# Substitutions in a minibinder against an archaeal ACT domain protein

A single tryptophan, the only one in the target chain, sat on a strand at the binding site, near an exposed strand edge and a helix. Our target was an ACT domain-containing protein from Archaea, and our binder had 72 residues.

The target: MKEVRILTIDNRGRIVIPQIIRKSLGLTENSQLMLVADSETKEIKINPVGLDTDKKPIKLKITMDDIPGSLAKIASTFGKLGISLMYGESVIVEKDKTAIWTVISPTPDIPMDELKEILEKEGNAKKVEIEENL

The starting binder: NKNSKYELDISAEEFEDGSVDGSMNLIYDNGKYKMFIITIFKAAPEYGEDAEELYEIQEKHAKAIIEELDEL

Here is the predicted structure of the unmutated complex.
Amino acid sequence: MKEVRILTIDNRGRIVIPQIIRKSLGLTENSQLMLVADSETKEIKINPVGLDTDKKPIKLKITMDDIPGSLAKIASTFGKLGISLMYGESVIVEKDKTAIWTVISPTPDIPMDELKEILEKEGNAKKVEIEENL
Amino acid sequence: NKNSKYELDISAEEFEDGSVDGSMNLIYDNGKYKMFIITIFKAAPEYGEDAEELYEIQEKHAKAIIEELDEL
Repeated sequence: MKEVRILTIDNRGRIVIPQIIRKSLGLTENSQLMLVADSETKEIKINPVGLDTDKKPIKLKITMDDIPGSLAKIASTFGKLGISLMYGESVIVEKDKTAIWTVISPTPDIPMDELKEILEKEGNAKKVEIEENL
Repeated sequence: NKNSKYELDISAEEFEDGSVDGSMNLIYDNGKYKMFIITIFKAAPEYGEDAEELYEIQEKHAKAIIEELDEL
């Protein structure tokens, strides 16, 4: 069921998520939220995330086959590594052949070179590029 | 593991230039693995996809992801 509320931004740019919405979404003090803003549509989407507070985000640009099995294999590889959040954008480069999945996730507890190798070998990614300073 | 649960929300929208954007929000939890997979799908006008087609593509992606995670 969709909830509708009008929120006011204060003089420091803050908003208050109403308690009834926090309860329905399981949000508590110190819950982590990911905000995605689209300047073209003027939309803001906010999603709860299960990040540990100590982990910095990384950005991965993953070149893969343009089929559902490829994305699923990559997602399961992240799951095996204990990564619980993946926000991404999938762009078709060549229909039915190549897509790029740009992903923001928490930093796993392994070196970035090892992460790249695992995604390429076990996740069947064609290419992985990692950016650590978001 | 054997009691996996998921929540799935899919949307798709066509813009004036003929491009199509989709949003696939998947929350998966089988007690051992919990994944939040939020992916924006973008299709350029030259690929000829419409909102209904992109909605179906996102459903196929979500199904594939759920099936892979169920096998873990």

Every structure and effect here came from computational prediction, and none was measured. At the outset, the binder's third strand paired with the target's strand edge, while its helix lay against the target's helix. Each mutant was compared with the parent sequence, the best design up to that point.

## E49->I

We began in a binder loop, where E49->I replaced a glutamate that formed a salt bridge with target K95. When it was applied, predicted binding stayed flat. The isoleucine found no steady partner, so the bridge seemed dispensable. The parent sequence stood.

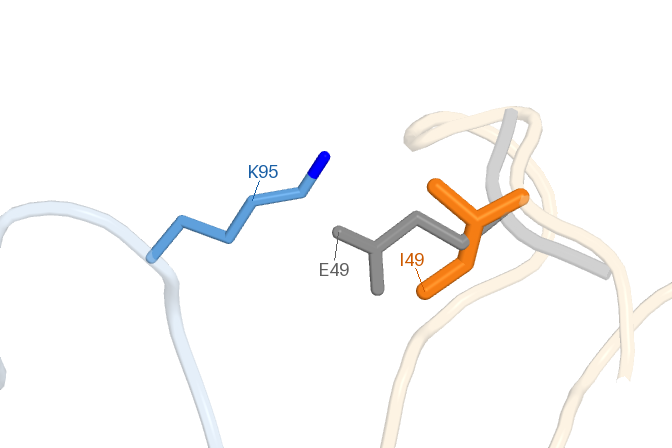
E49->I near target K95, with the old binder overlaid on the new pose, the old side chain gray, the new orange and target residues blue. Throughout, dashed lines are the polar contacts of just the one model drawn; the text counts only contacts that most of the models share.

## T39->N

On the binder's third strand, T39->N changed a threonine that lay against target G88, E89 and W101 and hydrogen-bonded to that tryptophan. It seemed to leave modelled affinity where it was, and was not kept. Asparagine bonded to target S90 instead, perhaps an even trade.

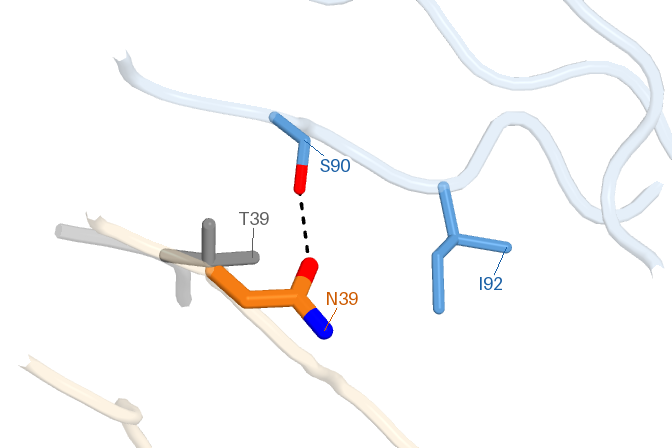
T39->N near target S90 and I92, with the old binder overlaid on the new pose.

## I38->P

The I38->P mutant replaced an isoleucine that touched target M34 and Y87 and shared backbone hydrogen bonds with M86 and G88. It was the stronger predicted binder and became the parent sequence.

Proline nestled against target L85, M86 and Y87, keeping the G88 bond, and binder I37 now reached W101. Proline lacks an amide hydrogen and often disrupts strands, but here its ring may have suited an irregular stretch of the pairing.

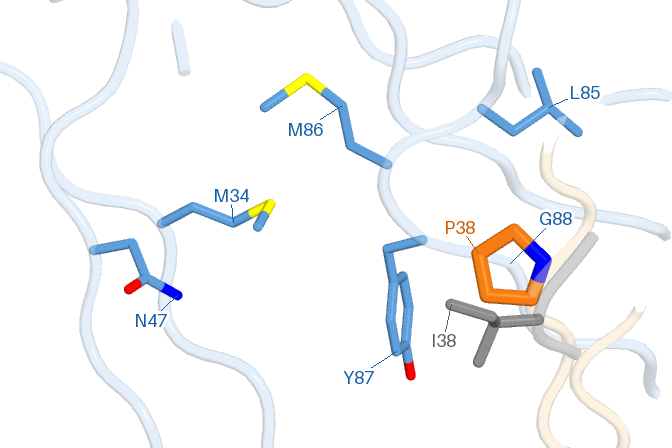
I38->P among target M34, L85, M86, Y87 and G88.

## T39->Y/K42->R

T39->Y/K42->R altered both the threonine bonded to target W101 and a lysine that touched target E89 and V91 and paired with the S90 backbone. With both applied, predicted binding fell sharply, and the pair was dropped. No reliable pose emerged, so contacts could not explain the loss or assign blame.

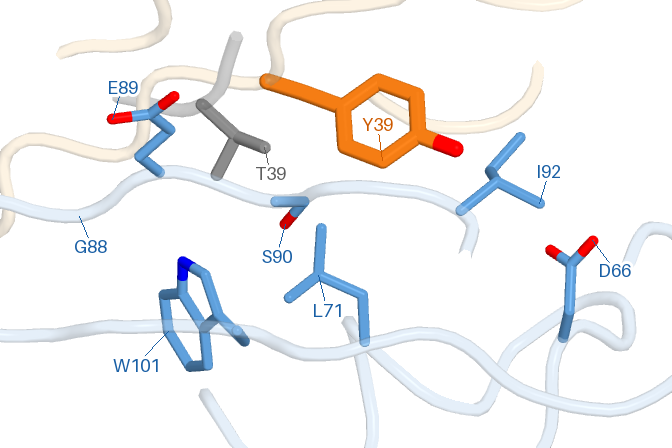
T39->Y near target L71, E89, S90 and W101.

## D21->E/E49->I

D21->E/E49->I changed a second-strand residue and a loop residue, neither then in steady contact with the target. The pair appeared to leave computed affinity higher, and both were carried forward.

I49 now rested against target K95, and the backbone of binder Y47 bonded to that lysine, while E21 made no lasting contact. Nonpolar packing along the lysine's stem may have helped, but neither substitution was tested alone in this parent sequence.

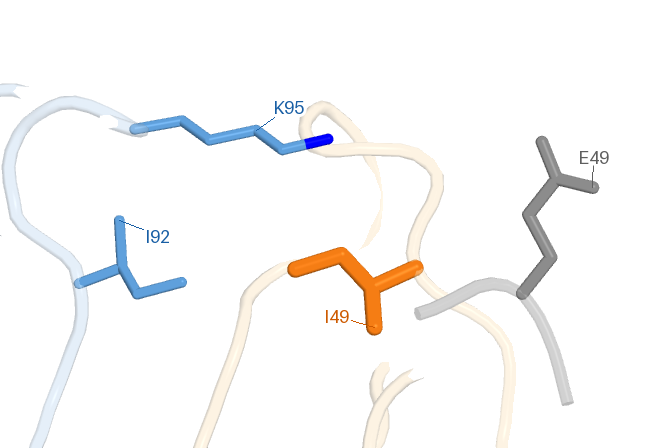
E49->I beside target I92 and K95.

## E13->K

The E13->K mutant reversed a charge on the binder's first strand, where glutamate had no steady target partner. It was predicted to be neither stronger nor weaker, and was set aside. Lysine found no partner either, which probably explained the indifference.

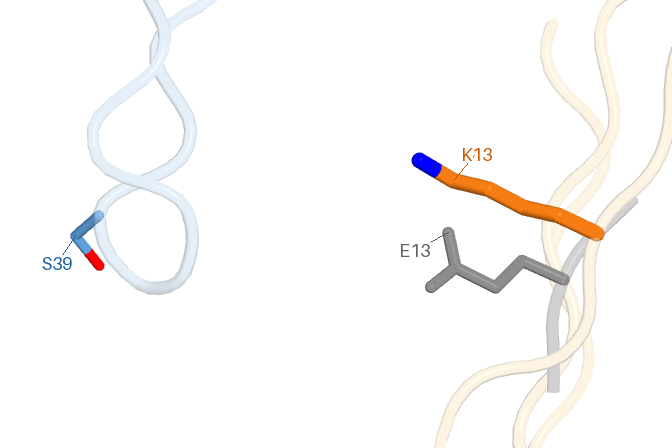
E13->K with target S39.

## F41->Q

F41->Q removed a third-strand aromatic ring that pressed against target L71 and S90. Once it was made, predicted binding dropped steeply, so F41 stayed. Glutamine only grazed S90, and the binder's loop lost its contacts with target K95. A flexible polar side chain apparently could not replace the ring's cover over L71.

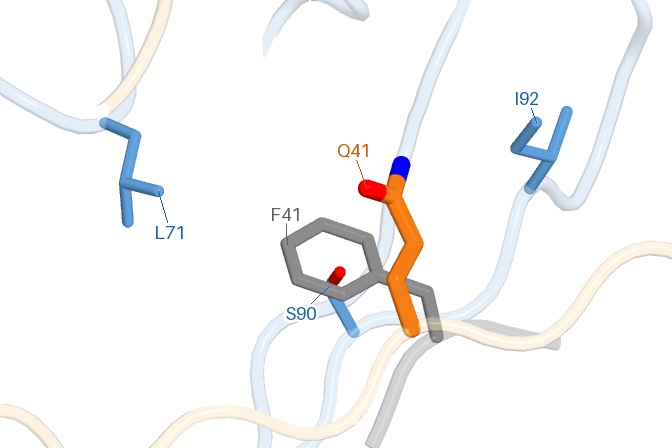
F41->Q near target L71, S90 and I92.

## F41->Y

F41->Y added a hydroxyl to that same ring beside target L71 and S90. This seemed to leave expected affinity lower, though by less than glutamine had, and it was discarded. Tyrosine kept both contacts, so they did not explain the decline; perhaps the hydroxyl was costly near a nonpolar surface.

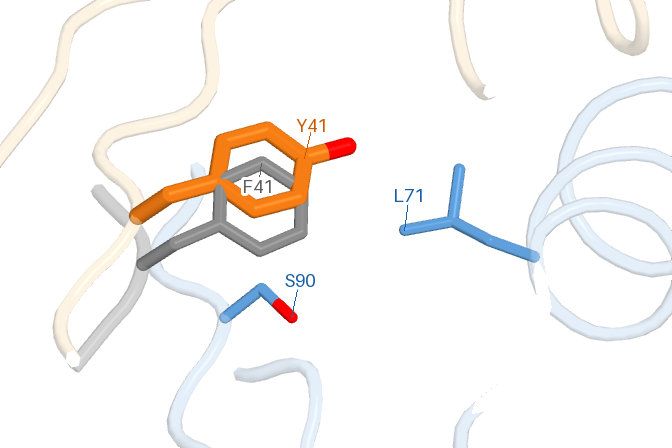
F41->Y against target L71 and S90.

## I65->S/E68->W

The I65->S/E68->W mutant changed the binder's helix, where I65 touched target L71, A72 and A75, and E68 touched A72 and K73. It was much the weaker predicted binder and went no further.

Serine retained only target A72, while tryptophan kept the glutamate's partners and added S76. Lost hydrophobic packing between the helices was a plausible cause, although the bulky tryptophan could also have contributed.

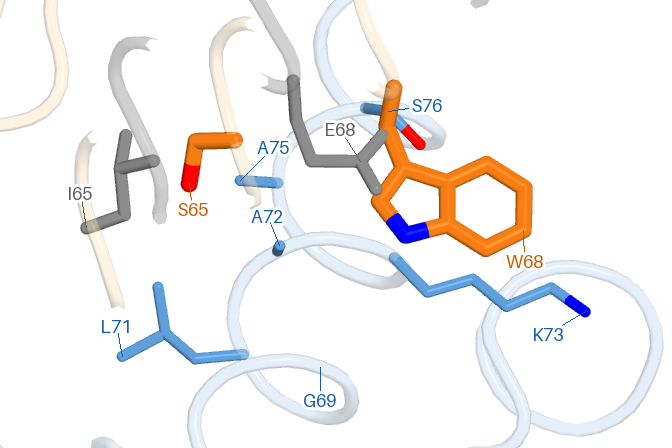
I65->S/E68->W facing target L71, A72, K73, A75 and S76.

## H61->E

Also in the binder's helix, H61->E replaced a histidine lying against target P68 and L71. With this substitution, computed binding held level, and the parent sequence remained. Glutamate hydrogen-bonded to the backbone of target G69 and A72, while binder K60 and A64 left P68. New polar bonds may have offset lost packing.

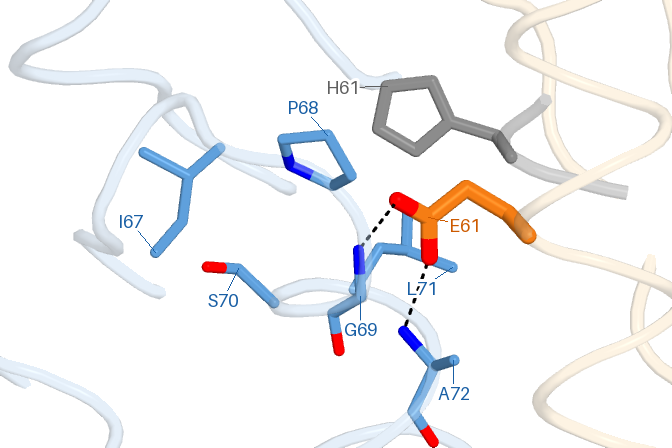
H61->E near target P68, G69, L71 and A72.

## T39->Y

T39->Y, now alone, replaced the threonine that contacted target G88, E89 and W101. It appeared to leave predicted affinity far lower, and was rejected.

Tyrosine reached target L71, S90 and W101 and bonded to S90, but binder F41 lost both L71 and S90. The larger ring had probably displaced its neighbour. A large loss therefore did not require K42->R.

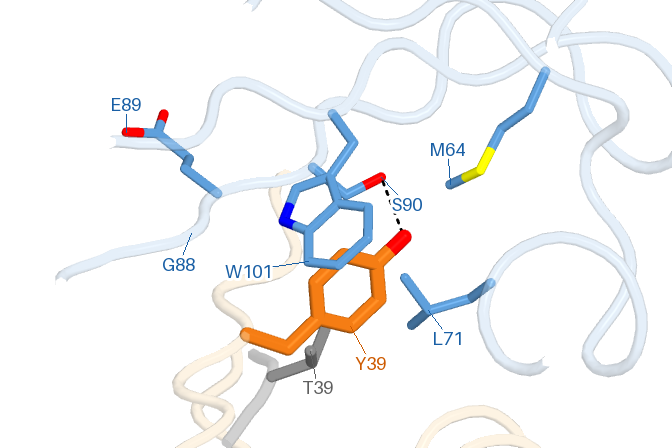
T39->Y among target L71, G88, E89, S90 and W101.

## S11->N/K42->N

The S11->N/K42->N mutant changed a first-strand serine without steady target contacts and a lysine that touched target V91 and by now formed a salt bridge with E89. It was modelled as the weaker binder and was not retained.

N42 kept the backbone bond to target S90 but offered E89 only a hydrogen bond. Losing the charge pair was the likelier cause, though the substitutions were not separated.

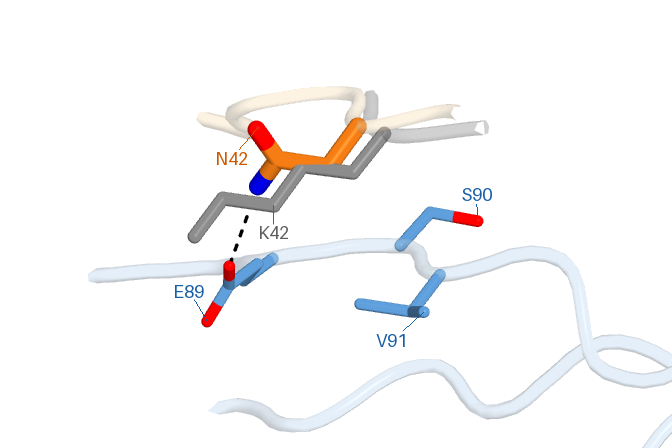
K42->N beside target E89, S90 and V91.

## P38->L/E68->Y

P38->L/E68->Y exchanged the proline against target L85, M86 and Y87 and the glutamate against target A72 and K73. When both were introduced, predicted binding went far down, and neither was kept.

The binder shifted. Leucine packed only against Y87, with backbone bonds to target G88 and E89, and tyrosine added target S76. Altered strand pairing may have been responsible, but the helix substitution could not be excluded.

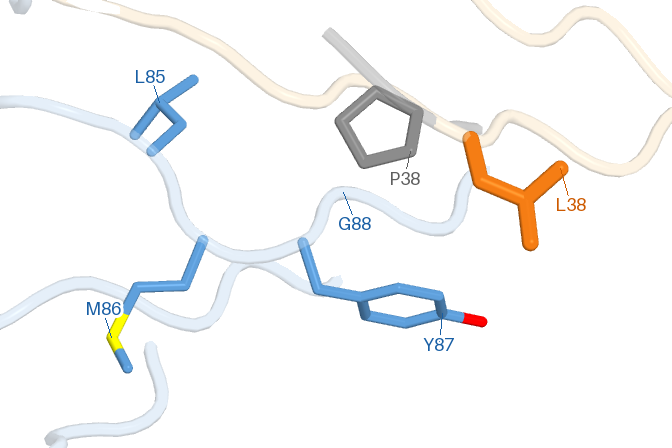
P38->L along target L85, M86, Y87 and G88.

## T39->I

T39->I kept the threonine's branched shape but removed the hydroxyl from a residue hydrogen-bonded to target W101. It seemed to leave modelled affinity much lower, so threonine stayed. Isoleucine touched target L71 and W101 without that bond. Taken with asparagine and tyrosine, this suggested that the position needed something both small and polar.

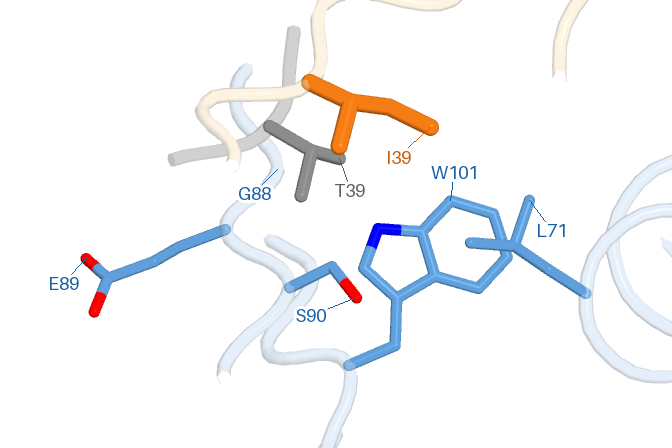
T39->I near target L71, G88, E89 and W101.

## S11->T

The S11->T mutant added a methyl group to a binder serine with no lasting target contact. Its predicted binding was no stronger or weaker, and it was passed over. Threonine likewise engaged nothing, presumably lying outside the interface.

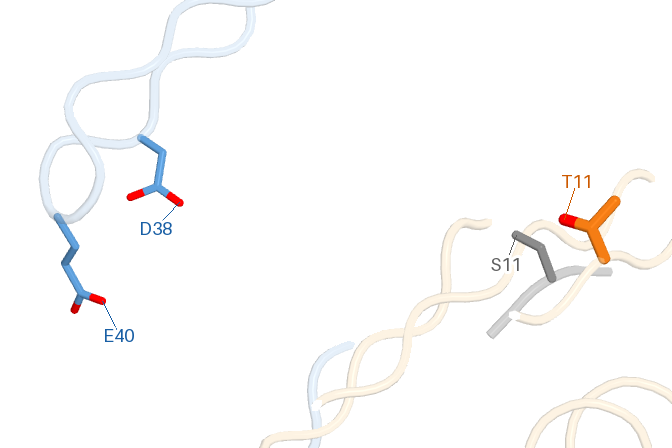
S11->T with target D38 and E40.

## Y33->T

Y33->T shortened a binder loop residue that leaned on target G79 and K80. When it was applied, predicted binding went up, and this mutant became the parent sequence. Threonine made no steady contact, while binder E68 gained target S76. These contacts did not clearly explain the improvement.

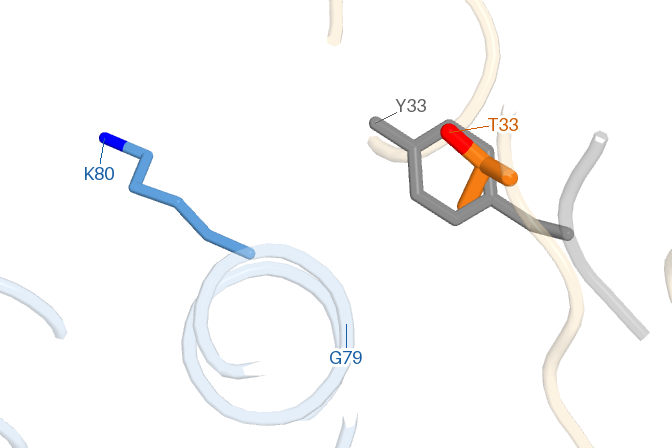
Y33->T near target G79 and K80.

## I40->V

I40->V trimmed a third-strand residue that touched target Y87 and shared backbone bonds with G88 and S90. It appeared to leave computed affinity about where it was, and was not adopted. Valine lost Y87 but preserved the bonds, suggesting that the backbone mattered more here.

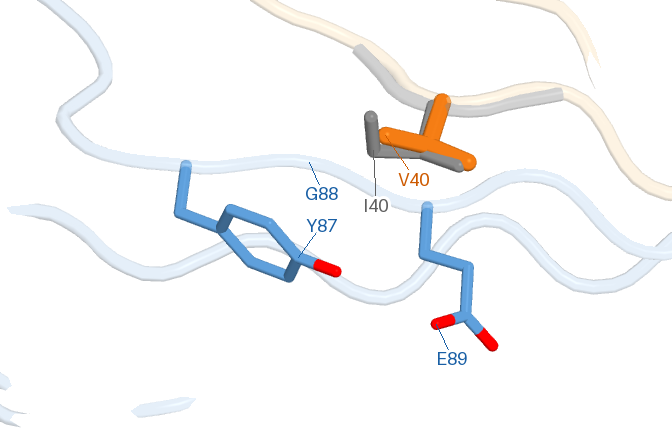
I40->V beside target Y87, G88 and E89.

## What the predictions favored

The best design carried D21->E/Y33->T/I38->P/E49->I. It was predicted to bind far better than the start, with a confidently modelled interface.

Its sequence: NKNSKYELDISAEEFEDGSVEGSMNLIYDNGKTKMFIPTIFKAAPEYGIDAEELYEIQEKHAKAIIEELDEL

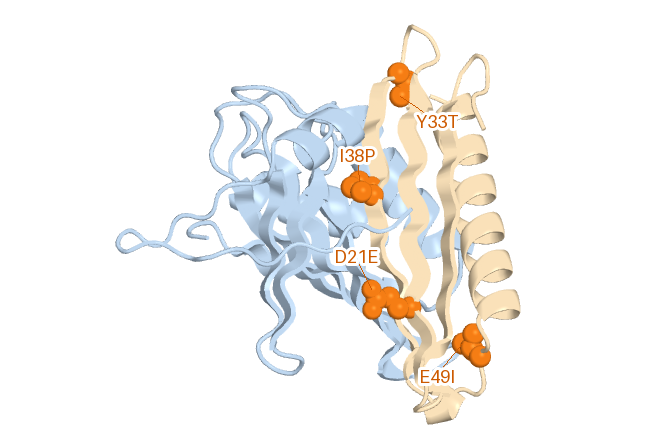
The whole final complex, with the target pale blue, the binder pale orange and side chains that differ from the start as orange spheres.

The predictions favored a binder strand paired with the target edge from L85 to S90. Along that strand, they preferred proline at 38, a small polar residue at 39 beside target W101, and phenylalanine at 41 against target L71. Paired substitutions gave less certain support to lysine at 42 near target E89, a hydrophobic residue at 65 against the target helix, and isoleucine at 49 beside target K95. Threonine outperformed tyrosine at binder position 33, while positions 11, 13, 40 and 61 tolerated the single substitutions tried.

The binder changes to avoid, on these predictions, were bulky or nonpolar residues at 39, added polarity at 41 and, probably, loss of the charge at 42 or the hydrophobic packing at 65.